Tuning a minibinder against a bacterial GATA-type domain protein

The target, a bacterial GATA-type domain-containing protein: MTSTAGNSSRSPRPAAANPAPERGHPPALHQDGMLHLFYAGQPVPCPVGCGGTAEVVRVSTSDSGAGELWLECASCAQRQRYEVPRAGQAEKRSVSTALRAGRATWCPRHAAPVALTPRGRQLVCPACGVVFRD

The starting design, a 94-residue minibinder: RRRLRRARRFARRILEEIRRYFKRFGFNVSIKEISIYEDEDGDYYVEIIFFITSKKGKRKRITLAFFWYGDDEEILERIDWLLPLLLLNWLRNQ

Predicted complex (target, then binder):
């Protein structure tokens, strides 16, 4: 069964909603700040500030080809779209490999995911030397 | 009609890429739905709804959506940017 022409919108909007919430991204949570929390593994706060936390429910590309993350609050169901910067192919492979080996994390000095390097029993950020443990 | 078949074939290719990517990390991916919508300009908007299931059996529903305009390799490259992000999100929320 194919879904042809049944929903004729050029770009279907998320069904939940209408995200009035994003008439002005909260100044306290800039898009870069949200991505920082996301990459650091921290809970992402509800986009309208209801006290809940949000998780990724959809990823998409825009008309310009940029990546987009859609986060939805688990408590109030409000959604927010955030644009994702592009990453190079080598960076994607390095992060993916390190994630598989349990050796990737967010480096606060670089504000980016990094592949950690083993040094004895320790894992270190190769660019800044910050030490993480297993 | 011919373009629709191409778009659908591409959507299945994307699902296989997603399945292969997550399998390398021990996750199963199962399809729920592929929906394709035609816009006024003759391009397509593709939605793939799938589940990612962890080794522990935890299951999460994700939608991947993108425009298809006939350049499979360019579109694939753009989607490939998103896969590590999904993995990070999923590993963090296990």
């Amino acid at each position: 069964m194919t879904s042809t022409a049944g929903n004729s919108s050029r770009s279907p909007r998320p069904a939940a909603a209408n995200p009035a919430p994003e008439r002005g991204h909260p100044p306290a949570l800039h898009q870069d700040g949200m991505l920082h929390l996301f990459y650091a593994g921290q809970p992402v706060p509800c986009p309208v500030g209801c006290g809940g936390t949000a998780e990724v429910v959809r990823v998409s590309t825009s008309d310009s080809g940029a990546g987009e993350l859609w986060l939805e609050c688990a408590s109030c169901a409000q959604r927010q779209r955030y644009e994702v910067p592009r990453a190079g192919q080598a960076e994607k492979r390095s992060v993916s490999t390190a994630l598989r080996a349990g050796r990737a994390t967010w480096c606060p000095r670089h504000a980016a995911p990094v592949a950690l390097t083993p040094r004895g029993r320790q894992l270190v950020c190769p660019a800044c030397g910050v030490v993480f443990r297993d | 009609r011919r373009r629709l078949r191409r778009a659908r074939r591409f959507a299945r290719r994307i699902l296989e890429e997603i399945r292969r990517y997550f399998k390398r990390f021990g996750f199963n991916v199962s399809i729920k739905e592929i929906s394709i919508y035609e816009d006024e300009d003759g391009d397509y908007y593709v939605e793939i709804i799938f589940f990612i299931t962890s080794k522990k059996g935890k299951r999460k529903r994700i939608t991947l959506a993108f425009f298809w305009y006939g350049d499979d390799e360019e579109i694939l490259e753009r989607i490939d940017w998103l896969l590590p992000l999904l993995l990070l999100n999923w590993l963090r929320n296990q």

The site centers on the target's strand from T53 to S62, flanked by F38, Y39, L69, V84 and a helix carrying K92 to L99. The binder pairs its third strand with the target's strand and lays its second helix alongside. All structures and binding outcomes here come from a predictive model, and none is measured in an assay.

We begin with Y21W/L64R/R78E. Binder Y21 hydrogen-bonds to target S96, L64 rests on V59, and R78 touches G65 near the like-charged R86. The binder ends up with far worse predicted binding. The model cannot place it reliably, so contacts offer no explanation, and the starting sequence remains the working design.

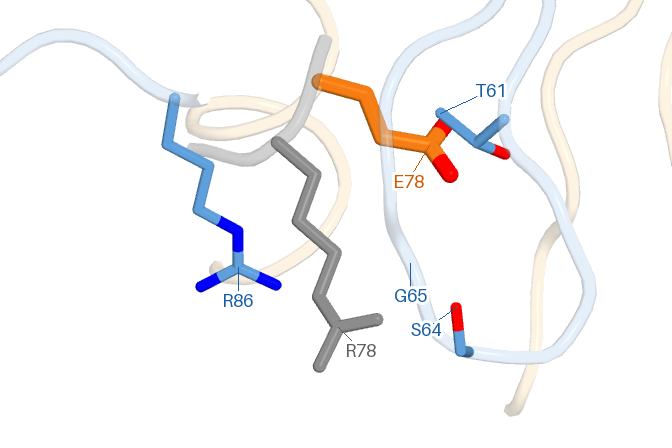
R78E laid onto the earlier pose near target T61, G65 and R86, with the old side chain gray, the new one orange and target residues blue. Throughout, dashed lines are the polar contacts of just the one model drawn; the text counts only contacts that most of the models share.

The candidate N89L/R92H changes residues that lie against target F38 and V56, and against G41, respectively. When it is introduced, predicted binding is essentially unchanged. The pose shifts, but both new side chains keep the same partners, which may explain the tie. Neither substitution is kept.

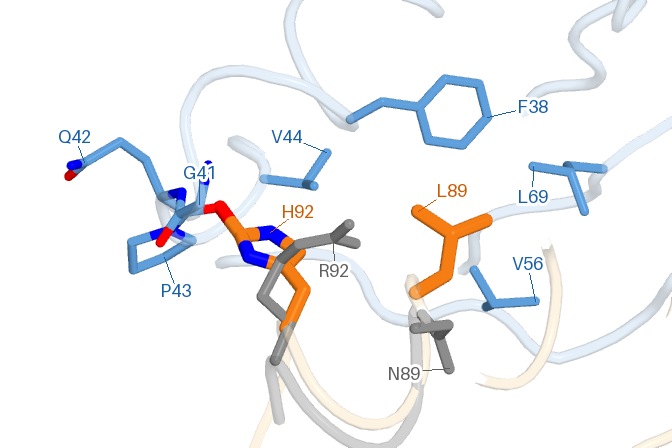
N89L and R92H beside target F38, G41 and V56.

Next comes F66T/W81H/R92N. Binder F66 sits on target T61, W81 on R86 and A87, and R92 on G41. Here is the model's call: binding is sharply up. T66 adds a hydrogen bond to T61, H81 keeps only A87, and N92 hydrogen-bonds to the backbone of G41 and Q42. Short polar side chains plausibly suit these exposed polar groups, though the credit cannot be divided. This becomes the working design.

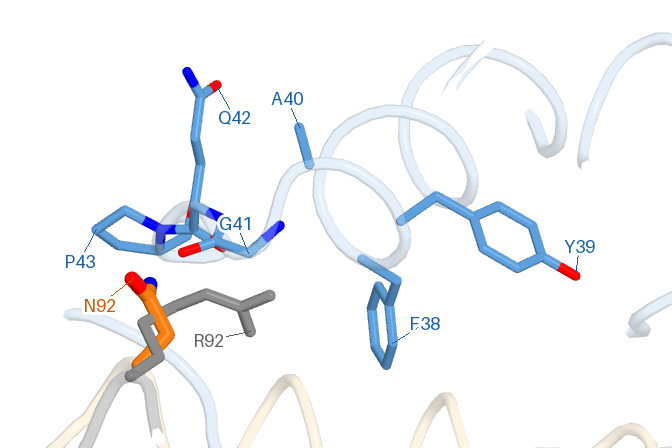
R92N beside target G41 and Q42.

In R24E/Y37K/N89H, binder R24 grazes target A111, Y37 touches G6, and N89 now hydrogen-bonds to the backbone of A54 and V56. Applied to this binder, the set is predicted to be detrimental and is dropped. E24 gains a salt bridge with R100, K37 has no stable partner, and H89 bonds to F38's backbone and E55 instead. Giving up the asparagine's hold on the strand may outweigh those gains.

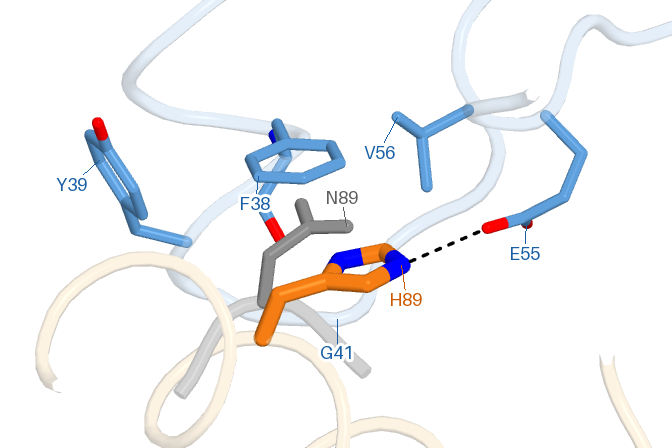
N89H near target F38, E55 and V56, with the old binder laid onto the new pose.

R12L/E47P/L82F alters R12, which touches target M1, E47, which forms a salt bridge with R58, and L82, which nestles among V59, G67, L69 and V84. With these changes, affinity will probably fall steeply, so we discard them. No dependable pose emerges. Proline could disrupt the binder's second strand, and phenylalanine could crowd the pocket.

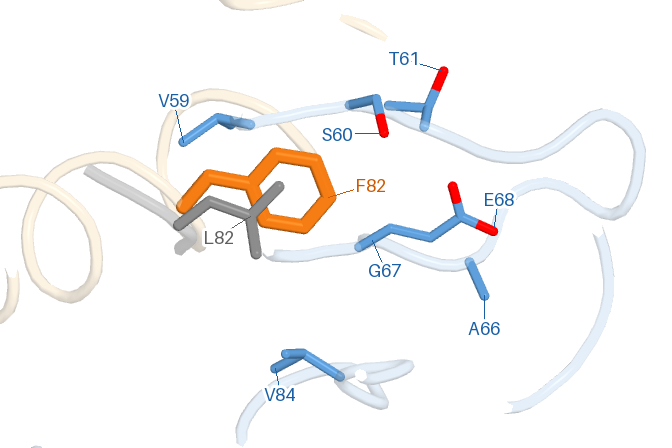
L82F laid onto the earlier pose near target V59, G67 and V84.

I62T/L86S replaces the side chains lying on target V57 and V56. As for this pair, the binder ends up far worse in the prediction, with no trustworthy pose, and both are rejected. Each makes a greasy side chain smaller and polar, probably a poor match for valines.

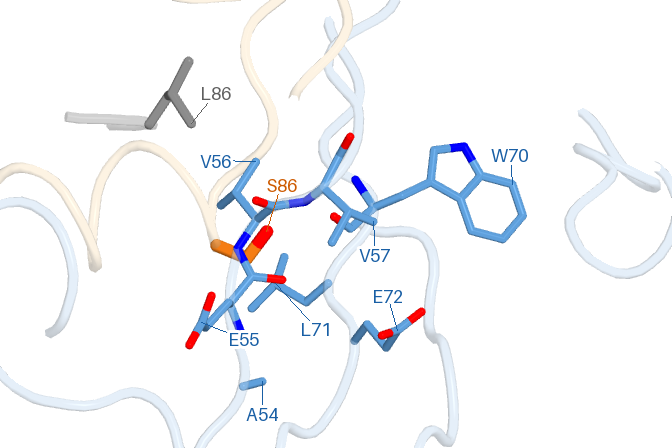
L86S laid onto the earlier pose near target V56 and V57.

T63I/L64A edits the pairing strand, where binder T63 makes backbone hydrogen bonds with target V57 and V59 and leans on R58, while L64 only brushes V59. When the pair is introduced, predicted binding improves, and both are kept. Local contacts stay the same, so they do not explain the gain. Isoleucine may stabilize the strand, and the shifted pose brings binder F27 onto target W106 and K55 onto A111.

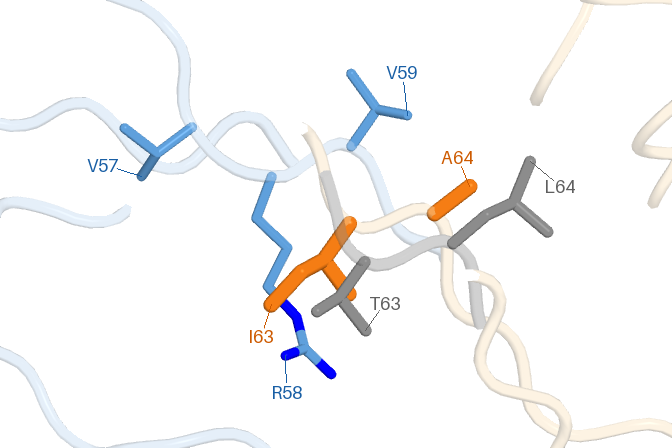
T63I and L64A along target V57, R58 and V59.

With Y45E/K56G/L87A, the residues at stake are Y45, hydrogen-bonded to target R58, K56, skimming A111 to P113, and L87, resting on L99. The model's call is that binding is down. E45 hardly reaches R58 despite its opposite charge, G56 makes no lasting contact, and A87 nearly loses L99. The shorter side chains seem to leave gaps, so the working design stands.

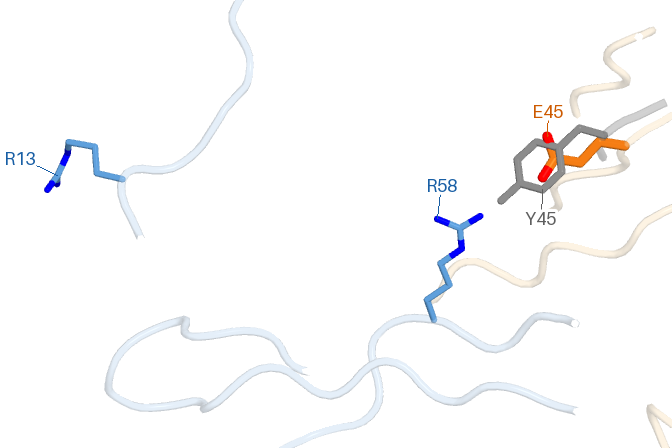
Y45E near target R13 and R58.

In L4Y/A64K/R78M, binder L4 has no regular partner, A64 brushes target V59, and R78 hydrogen-bonds to the G65 backbone. These substitutions are predicted to hurt binding and are left out. Y4 stays off the interface, while the strand slides so that K64 pairs with V57 and V59. M78 touches A66 and G67 but cannot supply arginine's hydrogen bond, one possible cost.

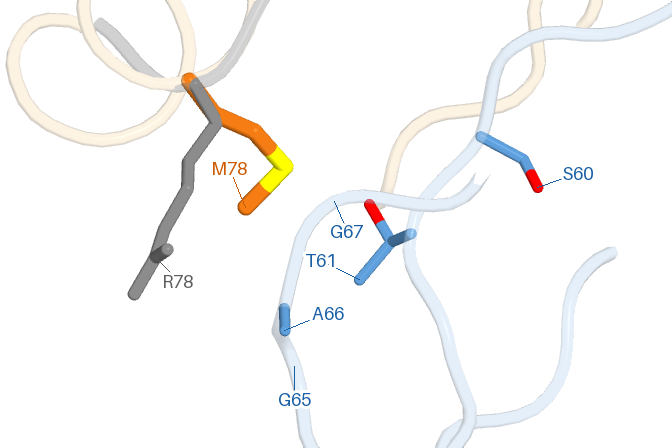
R78M near target G65, A66 and G67, with the old binder laid onto the new pose.

R24V/I79L/N93D changes R24, now grazing target P108, F132 and D134, I79, grazing T61, and N93, lying against E55. In this event, affinity will probably decrease, and the candidate is set aside. V24 stays marginal and L79 loses touch. D93 puts a negative charge beside target E55, making repulsion a reasonable suspect.

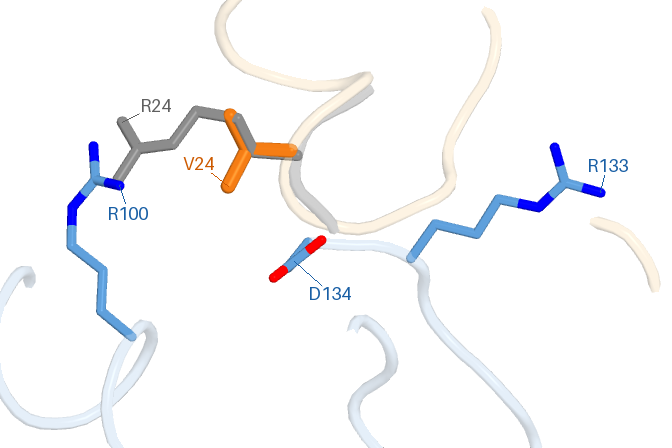
R24V near target R133 and D134, with the old binder laid onto the new pose.

Y69R/E74K/L88P combines two positions lacking stable target contacts with L88, which lies against target G41, V95, A98 and L99. Here the binder is expected to bind far worse, so nothing carries over. R69 just reaches D63, K74 stays free, and P88 touches F38 and Y39 instead. Proline likely distorts the binder's helix while giving up leucine's hydrophobic contacts.

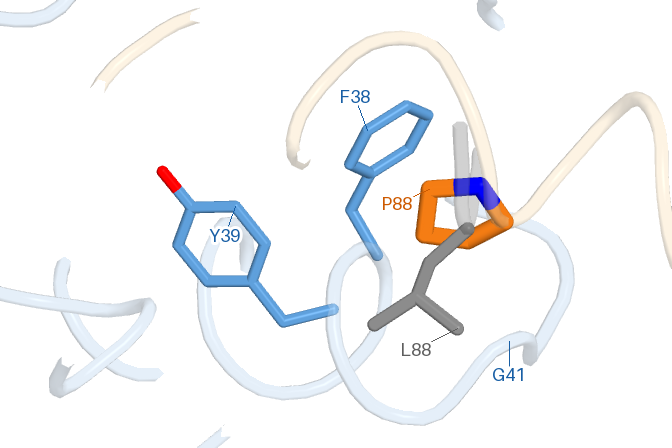
L88P near target F38, Y39 and G41, with the old binder laid onto the new pose.

For S54Y/T66Y/R78F, binder S54 starts out skimming target W106, while T66 and R78 hydrogen-bond to T61 and G65. When these aromatics are introduced, predicted binding is greatly weakened, and they are dropped. Y54 finds no partner, F78 moves to V59, and Y66 lies on R58 and S60, pairing its backbone with V59 and T61. Their bulk may force the rearrangement, which also costs the binder's Y45 and E47 their bonds to R58.

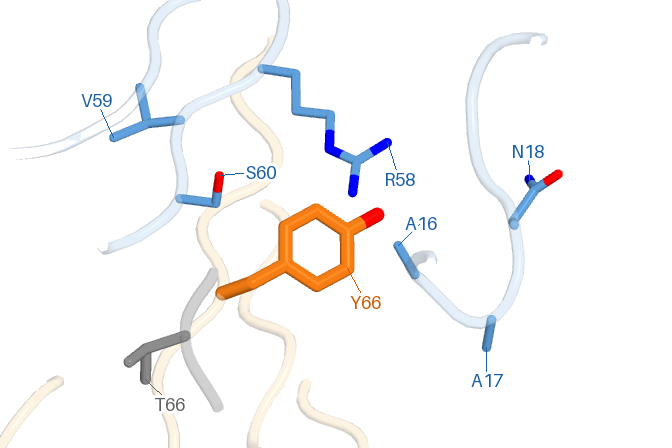
T66Y near target R58, V59 and S60, with the old binder laid onto the new pose.

F25S/E33I alters F25, which lightly touches target P108 and F132, and E33, which rests on A5. The computed verdict is that binding is far down, with no reliable pose, so neither is adopted. Such modest contacts do not explain the drop, though F25 might also support the binder's own fold.

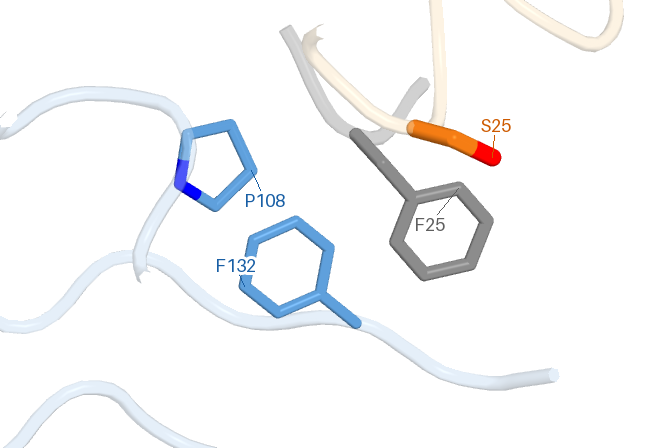
F25S laid onto the earlier pose near target P108 and F132.

S35Y/L82V pairs a position without steady target contact with the leucine among target V59, G67, L69 and V84. Applied to this binder, it is predicted to be strongly detrimental and is rejected. Y35 grazes R13, and V82 leaves the pocket for T61. Together with the phenylalanine result, this suggests that leucine is the best fit tried, although neither substitution was tested alone.

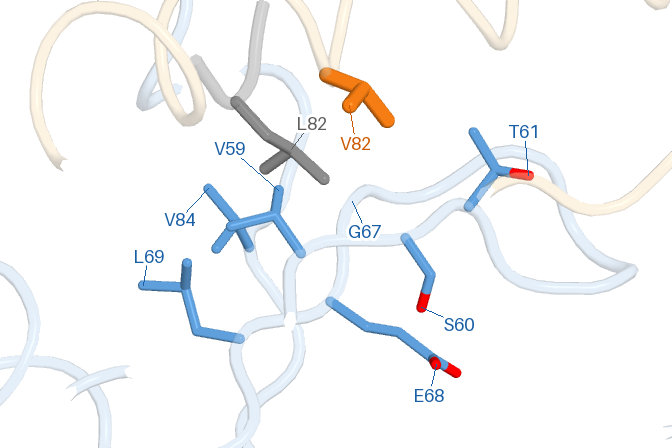
L82V near target V59, T61, L69 and V84.

In D43N/W68F/P84R, binder D43 and W68 have no consistent partners, and P84 only brushes target V95. With these in place, affinity will probably increase. N43 grazes D63, while F68 lies on S62 and D63 and makes a backbone hydrogen bond to T61. R84 stretches across V95 and L99 to hydrogen-bond with S96, and removing proline may also steady the helix. Binder R59 and R61 gain salt bridges with target E55, though Y45 and E47 let go of R58. All three substitutions join the working design.

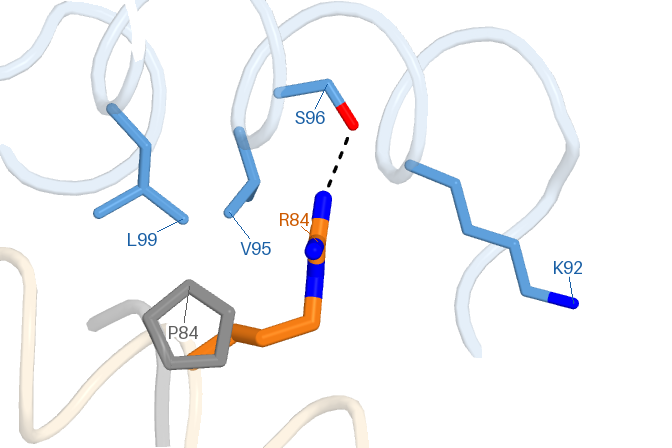
P84R beside target V95, S96 and L99.

E77L/N89V replaces E77, which forms a salt bridge with target K92, and N89, which bonds to the A54 and V56 backbone. The binder ends up with far worse predicted binding, in a different pose, and the pair is discarded. L77 barely reaches R86, and V89 retains only nonpolar contact with F38 and V56. Lost polar anchors are the likely cause. The earlier tolerance of N89L fits, since N89 was not then making those hydrogen bonds.

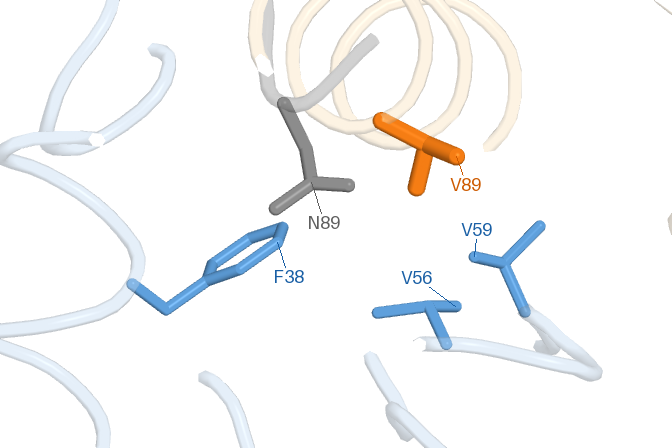
N89V near target F38 and V56, with the old binder laid onto the new pose.

The best design overall carries D43N/T63I/L64A/F66T/W68F/H81 in place of W81, plus P84R/R92N. It has a confidently modelled interface and is predicted to bind far better than the start.

Its sequence: RRRLRRARRFARRILEEIRRYFKRFGFNVSIKEISIYEDEDGNYYVEIIFFITSKKGKRKRIIAATFFYGDDEEILERIDHLLRLLLLNWLNNQ

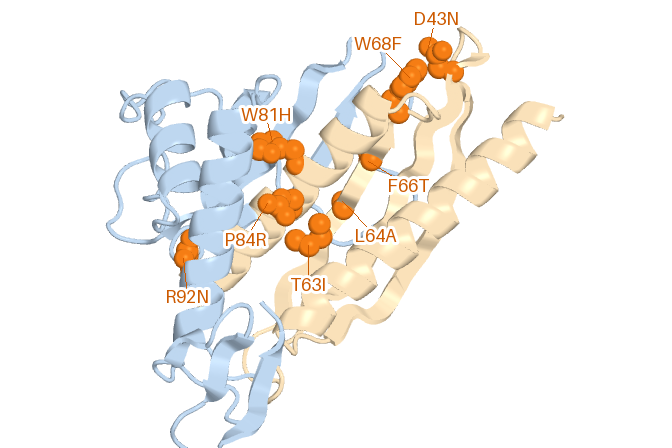
The final complex, with the target pale blue, the binder pale orange and side chains that differ from the start as orange spheres.

Because every candidate bundles substitutions, the lessons for single positions are inferences. The predictions favor a binder strand that pairs with target V57, V59 and T61, here through A64, T66 and F68, with hydrophobic I63 covering V57. Beside it they favor an unbroken, leucine-rich helix: binder L82 and L85 against target L69 and V84, L86 on V56, and L87 and L88 on L99.

Around that core, the predictions favor polar groups with the right reach: binder N89 and N92 for exposed target backbone, H81 for Y39, R78 for G65 and R84 for S96. Positive side chains at binder 59 and 61 suit target E55, while glutamates at 74 and 77 suit R86 and K92. The predictions argue against prolines in the binder's strands or contact helix, resizing L82, shrinking the hydrophobic contacts, placing bulky aromatics at 66 and 78, and putting negative charge beside target E55.